The starting design is a 75-residue helical minibinder against the Tir chaperone protein (CesT) from Alienimonas.

Target sequence: MDASQRAEMYVDSLEEEGYRAEIDDDGDVFFRHEGGTYIITVEEDEEFFRLIFANFWSLDDLPEKAQAVRVAHDVTRAVKAAKVFRVKDNMWCTVEAFHDPPENFKSVLLRSIRAIQAAVARFAEEMRKD

Starting binder: SDEEEDDPIEDLFVEVLNLPLPEETRAQNLAMQEAAKKKAKELGISLAELLRTDPEFKAQYKQLQDQAEAYRAAQ

Computed backbone of the complex, before any changes:
Amino acid sequence: MDASQRAEMYVDSLEEEGYRAEIDDDGDVFFRHEGGTYIITVEEDEEFFRLIFANFWSLDDLPEKAQAVRVAHDVTRAVKAAKVFRVKDNMWCTVEAFHDPPENFKSVLLRSIRAIQAAVARFAEEMRKD
Amino acid sequence: SDEEEDDPIEDLFVEVLNLPLPEETRAQNLAMQEAAKKKAKELGISLAELLRTDPEFKAQYKQLQDQAEAYRAAQ
């Protein structure tokens, strides 16, 4: 399955679940959900699945960036399946897994989205405490 | 771009602020970091260029690198 076919597989699966998905200029798949931008990257390894909620939290200054890194560590350690990390002036949350065969990502697509939403909600809760 | 070569520097700045250091030391580190960013902006150069060429900021940056490396080695 070439990269274009894999991107279409991701779009079809997202559309089956009711999301409106598109392939971007880089060949990755994106969709919007409740004001957030989600990306499924199209990897060379067709078994590798990566779902990203990009830029879910804007970071202003060095003290906030330091706080966010601490909170991201704590949240990633505490939640299932998802990891939270800083990318420059923003926070990202991802779920990554290998699936054999590759189509098996479909069985966990909705759970992966929910895992990201739970991790992001936990991150926001912890940031408010500090 | 300028922002890309500055990314590893800012990553180190953030890492150092989270080290288990005395509060006075953490405050001094933050003040240096803010001063460096402000100076680079005033001069219209990248933070990376400032830290390569200004002797005082270069030395202070080396100290931050040494603090982070020492902590990593002690883990």
């Amino acid at each position: 399955m070439d990269a274009s076919q894999r991107a279409e597989m991701y779009v079809d699966s997202l559309e089956e679940e009711g999301y409106r998905a598109e392939i971007d200029d880089d060949g990755d798949v994106f969709f919007r959900h409740e004001g957030g931008t989600y990306i499924i990257t199209v990897e060379e390894d067709e078994e590798f699945f990566r779902l990203i909620f990009a830029n879910f939290w804007s970071l202003d200054d060095l003290p906030e960036k330091a706080q966010a890194v601490r909170v991201a560590h704590d949240v990633t350690r505490a939640v299932k399946a998802a990891k939270v990390f800083r990318v420059k002036d923003n926070m990202w949350c991802t779920v990554e897994a290998f699936h054999d065969p590759p189509e098996n990502f479909k069985s966990v697509l909705l759970r992966s989205i929910r895992a990201i939403q739970a991790a992001v909600a936990r991150f926001a809760e912890e940031m408010r405490k500090d | 771009s300028d922002e890309e070569e500055d990314d590893p520097i800012e990553d180190l700045f953030v890492e150092v602020l989270n080290l288990p250091l005395p509060e006075e030391t953490r405050a001094q580190n933050l003040a240096m970091q803010e001063a460096a960013k402000k100076k680079a902006k005033e001069l219209g150069i990248s933070l990376a260029e400032l830290l390569r060429t200004d002797p005082e900021f270069k030395a202070q940056y080396k100290q931050l690198q040494d603090q982070a490396e020492a902590y990593r080695a002690a883990q």

The binder's first helix lays F13, V14 and L17 against a helical patch formed by target L62, K65, A66 and V69. At one end, binder N18 hydrogen-bonds to target R70 and the A66 backbone. At the other, binder D7, E10 and D11 form salt bridges with a basic cluster of target K65, R86 and K88. From the binder's second helix, L30 covers target L62 and P63.

All structures and binding effects here are computed, not measured, and may be mistaken. Each variant mutates the template, meaning the best binder so far.

## Variant 1: N18L, Q33D

N18L replaces the amide bonded to target A66 and R70, and Q33D alters a residue that grazes target L62. The pair is computed to be strongly unfavorable. No reliable pose emerges, possibly because leucine's side chain cannot make asparagine's hydrogen bonds.

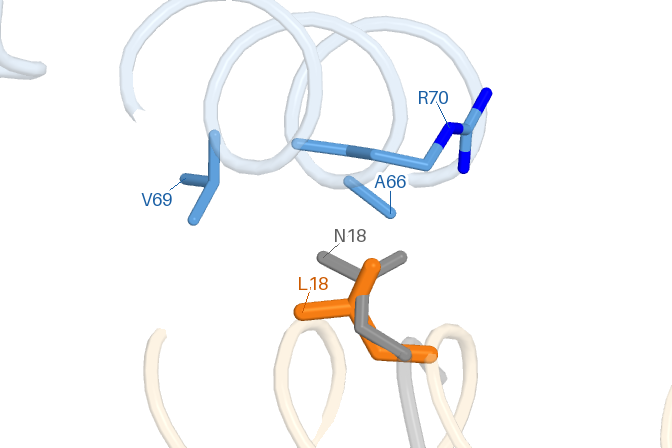
N18L is shown with the old side chain in gray, the new one in orange, and target A66, V69 and R70 in blue. Dashes in these pictures mark polar contacts in a single prediction; some don't hold up in repeat predictions, and the text doesn't count them.

## Variant 2: E10D, D11N

E10D shortens the acid bridging target K65 and R86, while D11N neutralizes another partner of R86. The computed effect is highly unfavorable, and the binder's placement becomes uncertain. Reduced reach and charge probably undermine the salt bridges.

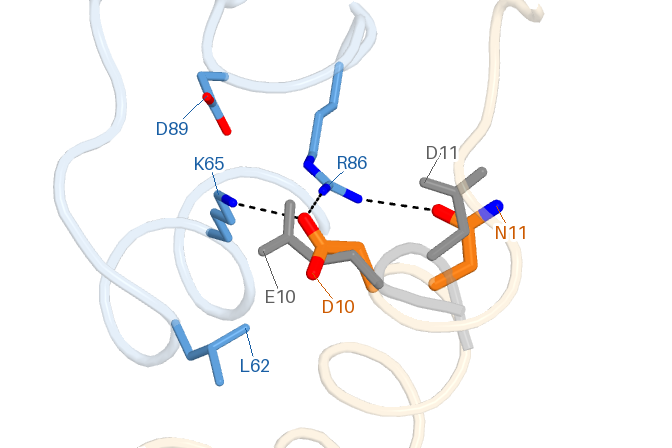
E10D and D11N appear with target L62, K65, R86 and D89.

## Variant 3: E10Q, D11Y

E10Q and D11Y remove both charges that pair with target K65 and R86. This is computed to be very unfavorable, with no dependable pose. Glutamine keeps glutamate's length, so lost charge is a likely cause, though tyrosine's bulk may contribute.

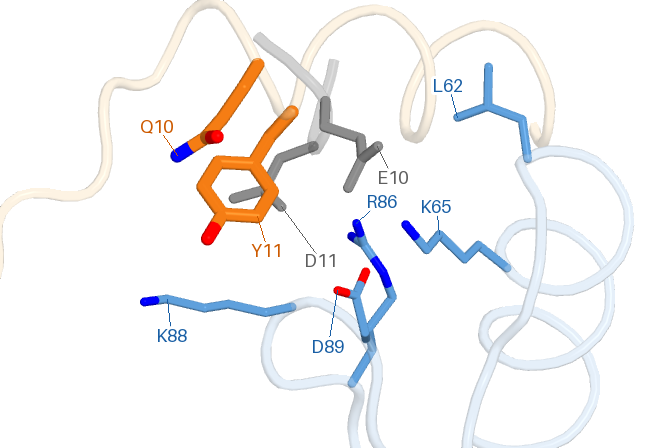
E10Q and D11Y are overlaid on the template's pose near target K65, R86 and K88.

## Variant 4: D7E, D11Y, Q33A

D7E lengthens the partner of target K88, D11Y replaces a partner of target R86, and Q33A trims a residue grazing target L62. Together they are computed to be unfavorable.

E7 and Y11 only brush those partners, without salt bridges. Binder A33, E34 and K37 gain packing around target L62 and P63, while binder L17 and L30 lose L62, and N18 loses its packing against target R70. The smaller alanine may let the second helix settle closer at the first helix's expense.

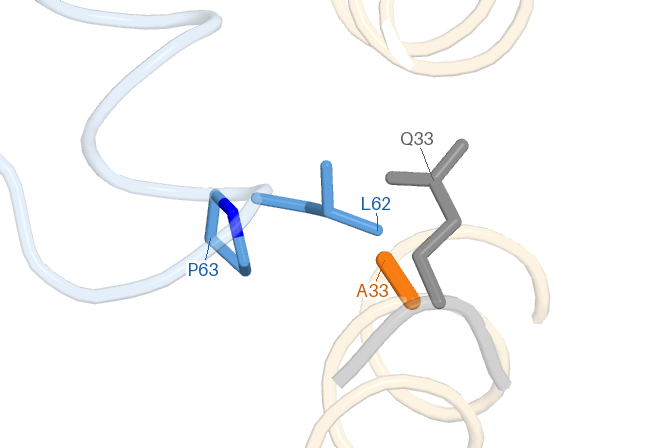
Q33A is shown with target L62 and P63, the old binder overlaid on the new pose.

## Variant 5: N18W, L30I, K37L

N18W replaces the hydrogen-bonding asparagine, L30I reshapes the leucine on target L62 and P63, and K37L removes a positive charge near target K65. The computed result is markedly unfavorable. The binder cannot be placed reliably, suggesting that any relief of repulsion fails to offset lost hydrogen bonds or poorer fit.

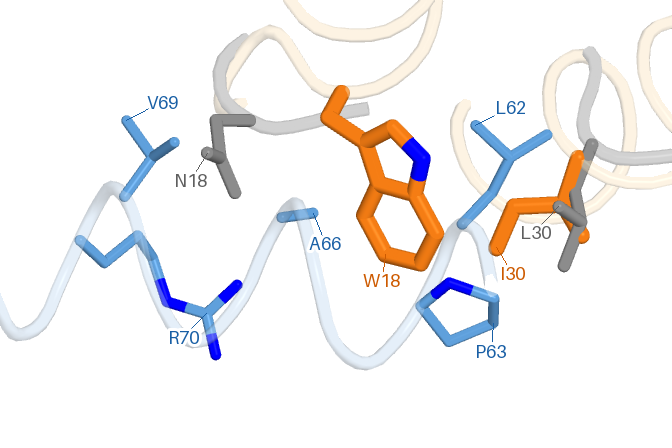
N18W and L30I are overlaid on the template's pose beside target L62, P63, A66 and R70.

## Variant 6: D7E, V14I

D7E extends the acid paired with target K88, and V14I enlarges the valine resting on target K65, A66 and V69. The pair is computed to be favorable and becomes the template.

I14 keeps valine's contacts and also reaches target R86, whereas E7 only grazes K88. Isoleucine's extra carbon probably fills space beside the arginine, although neither mutation is tested alone.

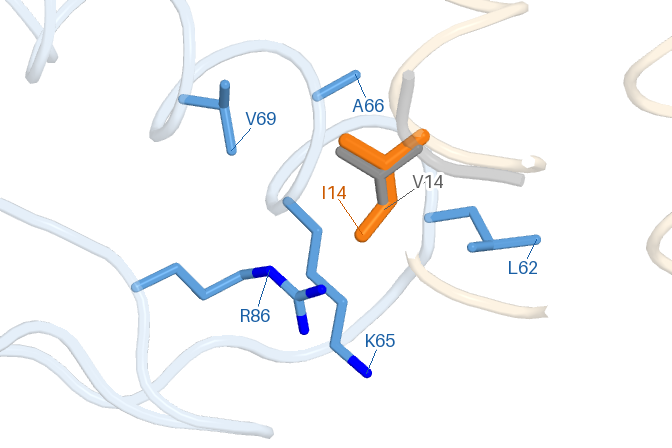
V14I is shown among target L62, K65, A66, V69 and R86.

## Variant 7: K37M, T53N

K37M removes the like charge near target K65, and T53N changes a third-helix residue with no lasting target contact. The computed effect is about neutral, so the template stands. M37 now rests on target L62 while binder E10 loses that contact, and the changes may cancel.

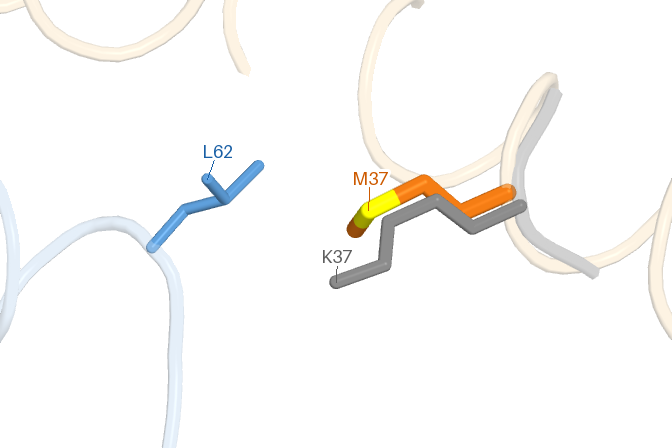
K37M appears beside target L62.

## Variant 8: E10D, L30F

E10D shortens the link to target K65 and R86, and L30F enlarges the residue covering target L62 and P63. This variant is computed to be strongly unfavorable and has no well-defined pose. Charge is conserved, so aspartate's shorter reach or phenylalanine's bulk is the likelier cause.

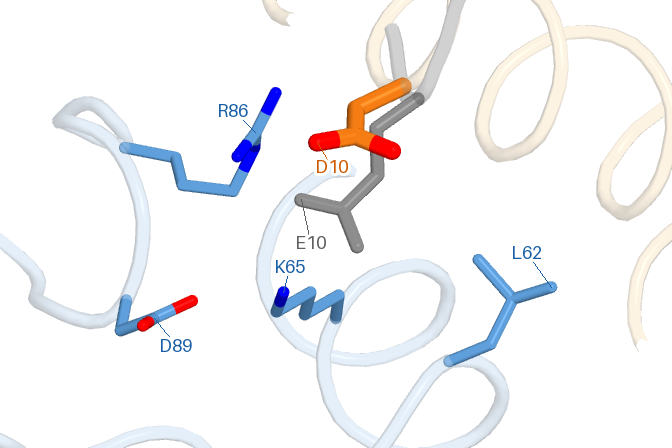
E10D is shown with target L62, K65, R86 and D89.

## Variant 9: D11T, N18L

D11T replaces an acid paired with target R86, and N18L the amide bonded to target A66 and R70. The computed outcome is very unfavorable, leaving the pose unresolved. Both mutations remove polar pairing groups, and either loss could be responsible.

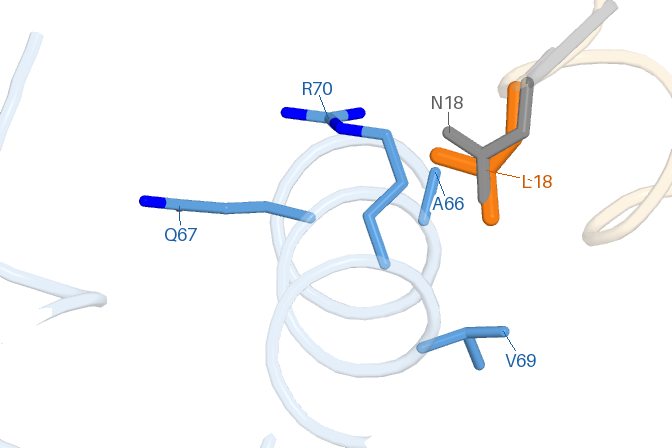
N18L is overlaid on the template's pose near target A66, Q67, V69 and R70.

## Variant 10: E10A, N18D, L30I

E10A truncates the partner of target K65 and R86, N18D puts an acid at target A66 and R70, and L30I moves a branch point beside target L62 and P63. The set is computed to be highly unfavorable, with no trustworthy placement. Aspartate might attract R70, but it cannot donate a hydrogen bond to the backbone, and alanine cannot form salt bridges.

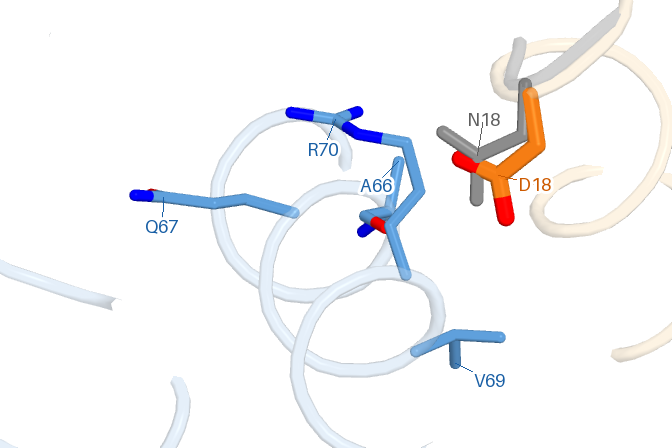
N18D is overlaid on the template's pose beside target A66, Q67, V69 and R70.

## Variant 11: F13W, L17I, Q33E

F13W, L17I and Q33E alter residues around target L62, of which L17 also touches target A66. Their computed effect is strongly unfavorable. W13 and E33 lie against L62, but I17 and binder E10 lose it. Disturbed packing and a charge placed against a nonpolar side chain may both contribute.

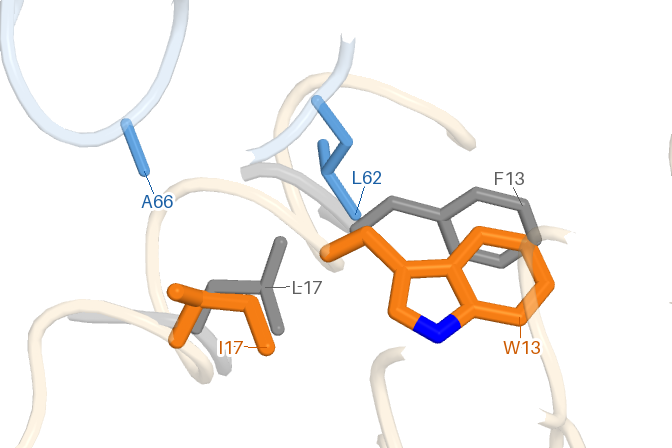
L17I and F13W appear with target L62 and A66.

## Variant 12: P8E, Q33M, T53N

Q33M replaces the glutamine grazing target L62, while P8E and T53N change residues without stable target contacts. The combination is computed to be favorable, and all three enter the template.

M33 packs against L62, and binder E7 forms a salt bridge with target K88. Flexible, nonpolar methionine plausibly suits the leucine. E8 and N53 stay off the interface, though removing proline may steady the first helix, so the credit cannot be assigned to one mutation.

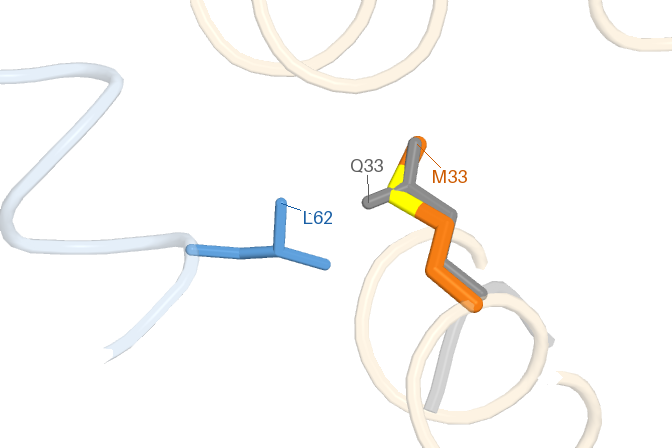
Q33M is shown beside target L62.

## Variant 13: L12F, Q28K, Q75R

L12F, Q28K and Q75R change binder residues that make no persistent target contact. The computed result is essentially unchanged, and none is kept. The new side chains also stay clear of the target, which probably explains this.

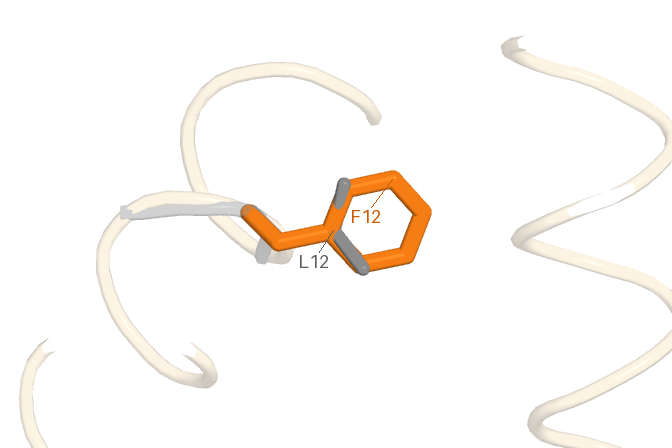
L12F is shown with no target residue near enough to draw.

## Variant 14: D11Q, L17W

D11Q neutralizes a partner of target R86, and L17W enlarges the leucine on target L62 and A66. The pair is computed to be markedly unfavorable.

Q11 only brushes R86, and binder E7 switches its salt bridge from target K88 to R86. W17 trades L62 for target P63, and binder N18 loses its packing against target R70. The missing charge and the large ring may together displace the first helix.

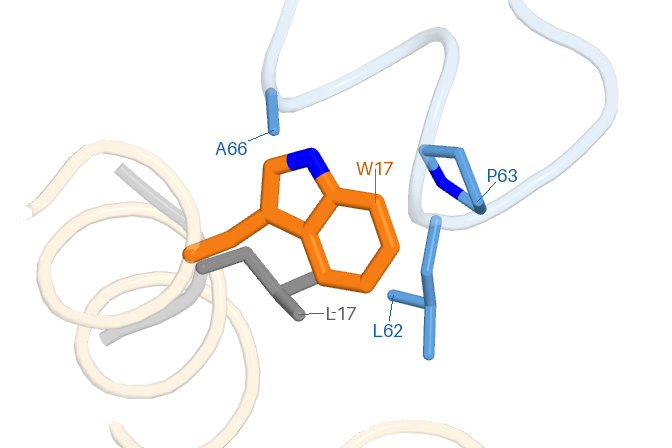
L17W appears with target L62, P63 and A66.

## Variant 15: E7Q, F13M, L30F

E7Q neutralizes the partner of target K88, while F13M and L30F replace residues resting on target L62. The computed effect is very unfavorable. Q7 merely grazes target R86 and K88, M13 keeps L62, and F30 retains only target P63. The lost salt bridge and thinner cover of L62 are both plausible causes.

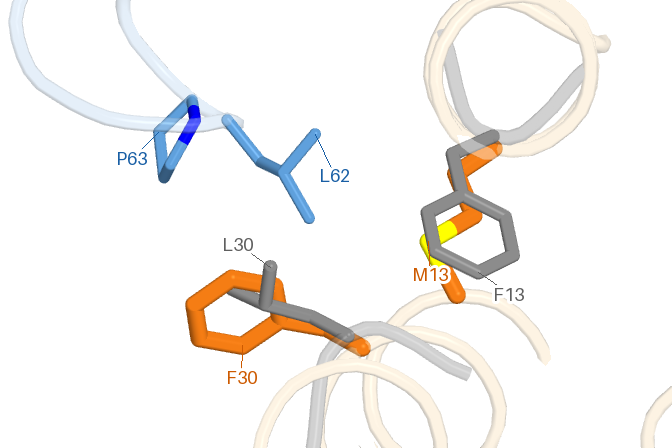
L30F and F13M are shown with target L62 and P63.

## Variant 16: I14L, N18R, L30M

I14L reshapes the residue among target K65, A66, V69 and R86, N18R replaces the amide at target A66 and R70, and L30M changes the cover of target L62 and P63. This set is computed to be strongly unfavorable and yields no reliable pose. Repulsion between R18 and target R70 is one possible cause, and altered packing another.

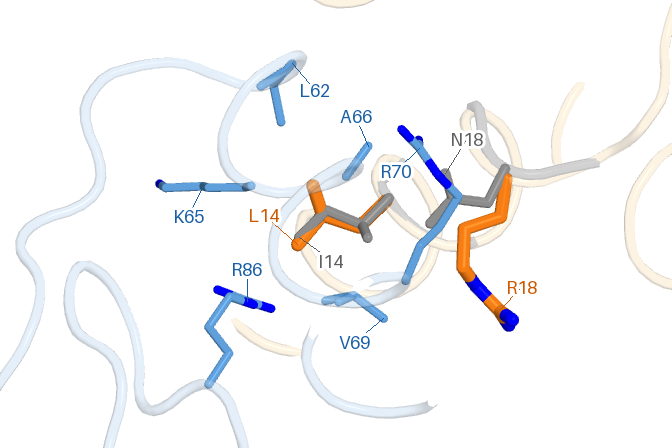
N18R and I14L are overlaid on the template's pose near target K65, A66, V69, R70 and R86.

## The resulting design

Variant 12 is the best overall, carrying D7E, P8E, V14I, Q33M and T53N. It is computed to be far more favorable than the start, with a confidently modelled interface.

Final binder: SDEEEDEEIEDLFIEVLNLPLPEETRAQNLAMMEAAKKKAKELGISLAELLRNDPEFKAQYKQLQDQAEAYRAAQ

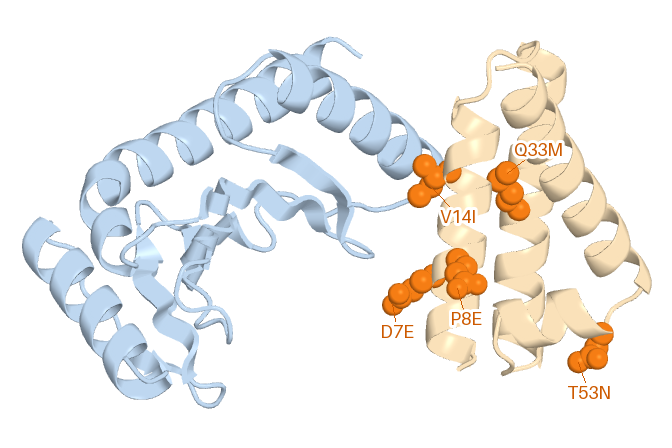
The final complex shows the target in pale blue and the binder in pale orange, with side chains that differ from the start as orange spheres.

The predictions favor a nonpolar center with polar anchors on either side, although every variant combines mutations and single-residue preferences are therefore inferred. In the center, binder I14 fits among target K65, A66, V69 and R86, while binder F13, L17, L30 and M33 surround target L62. On one side, binder acids E7, E10 and D11 meet target K65, R86 and K88. On the other, the small amide of binder N18 bonds to target R70 and the A66 backbone.

Every variant that alters E10, D11, N18 or L30 is computed to be unfavorable, even with conservative replacements. The predictions thus argue against neutralizing the acids, shortening E10, replacing N18, or putting aromatic rings at binder positions 17 and 30. They favor modest nonpolar additions at positions 14 and 33 that leave the polar anchors intact.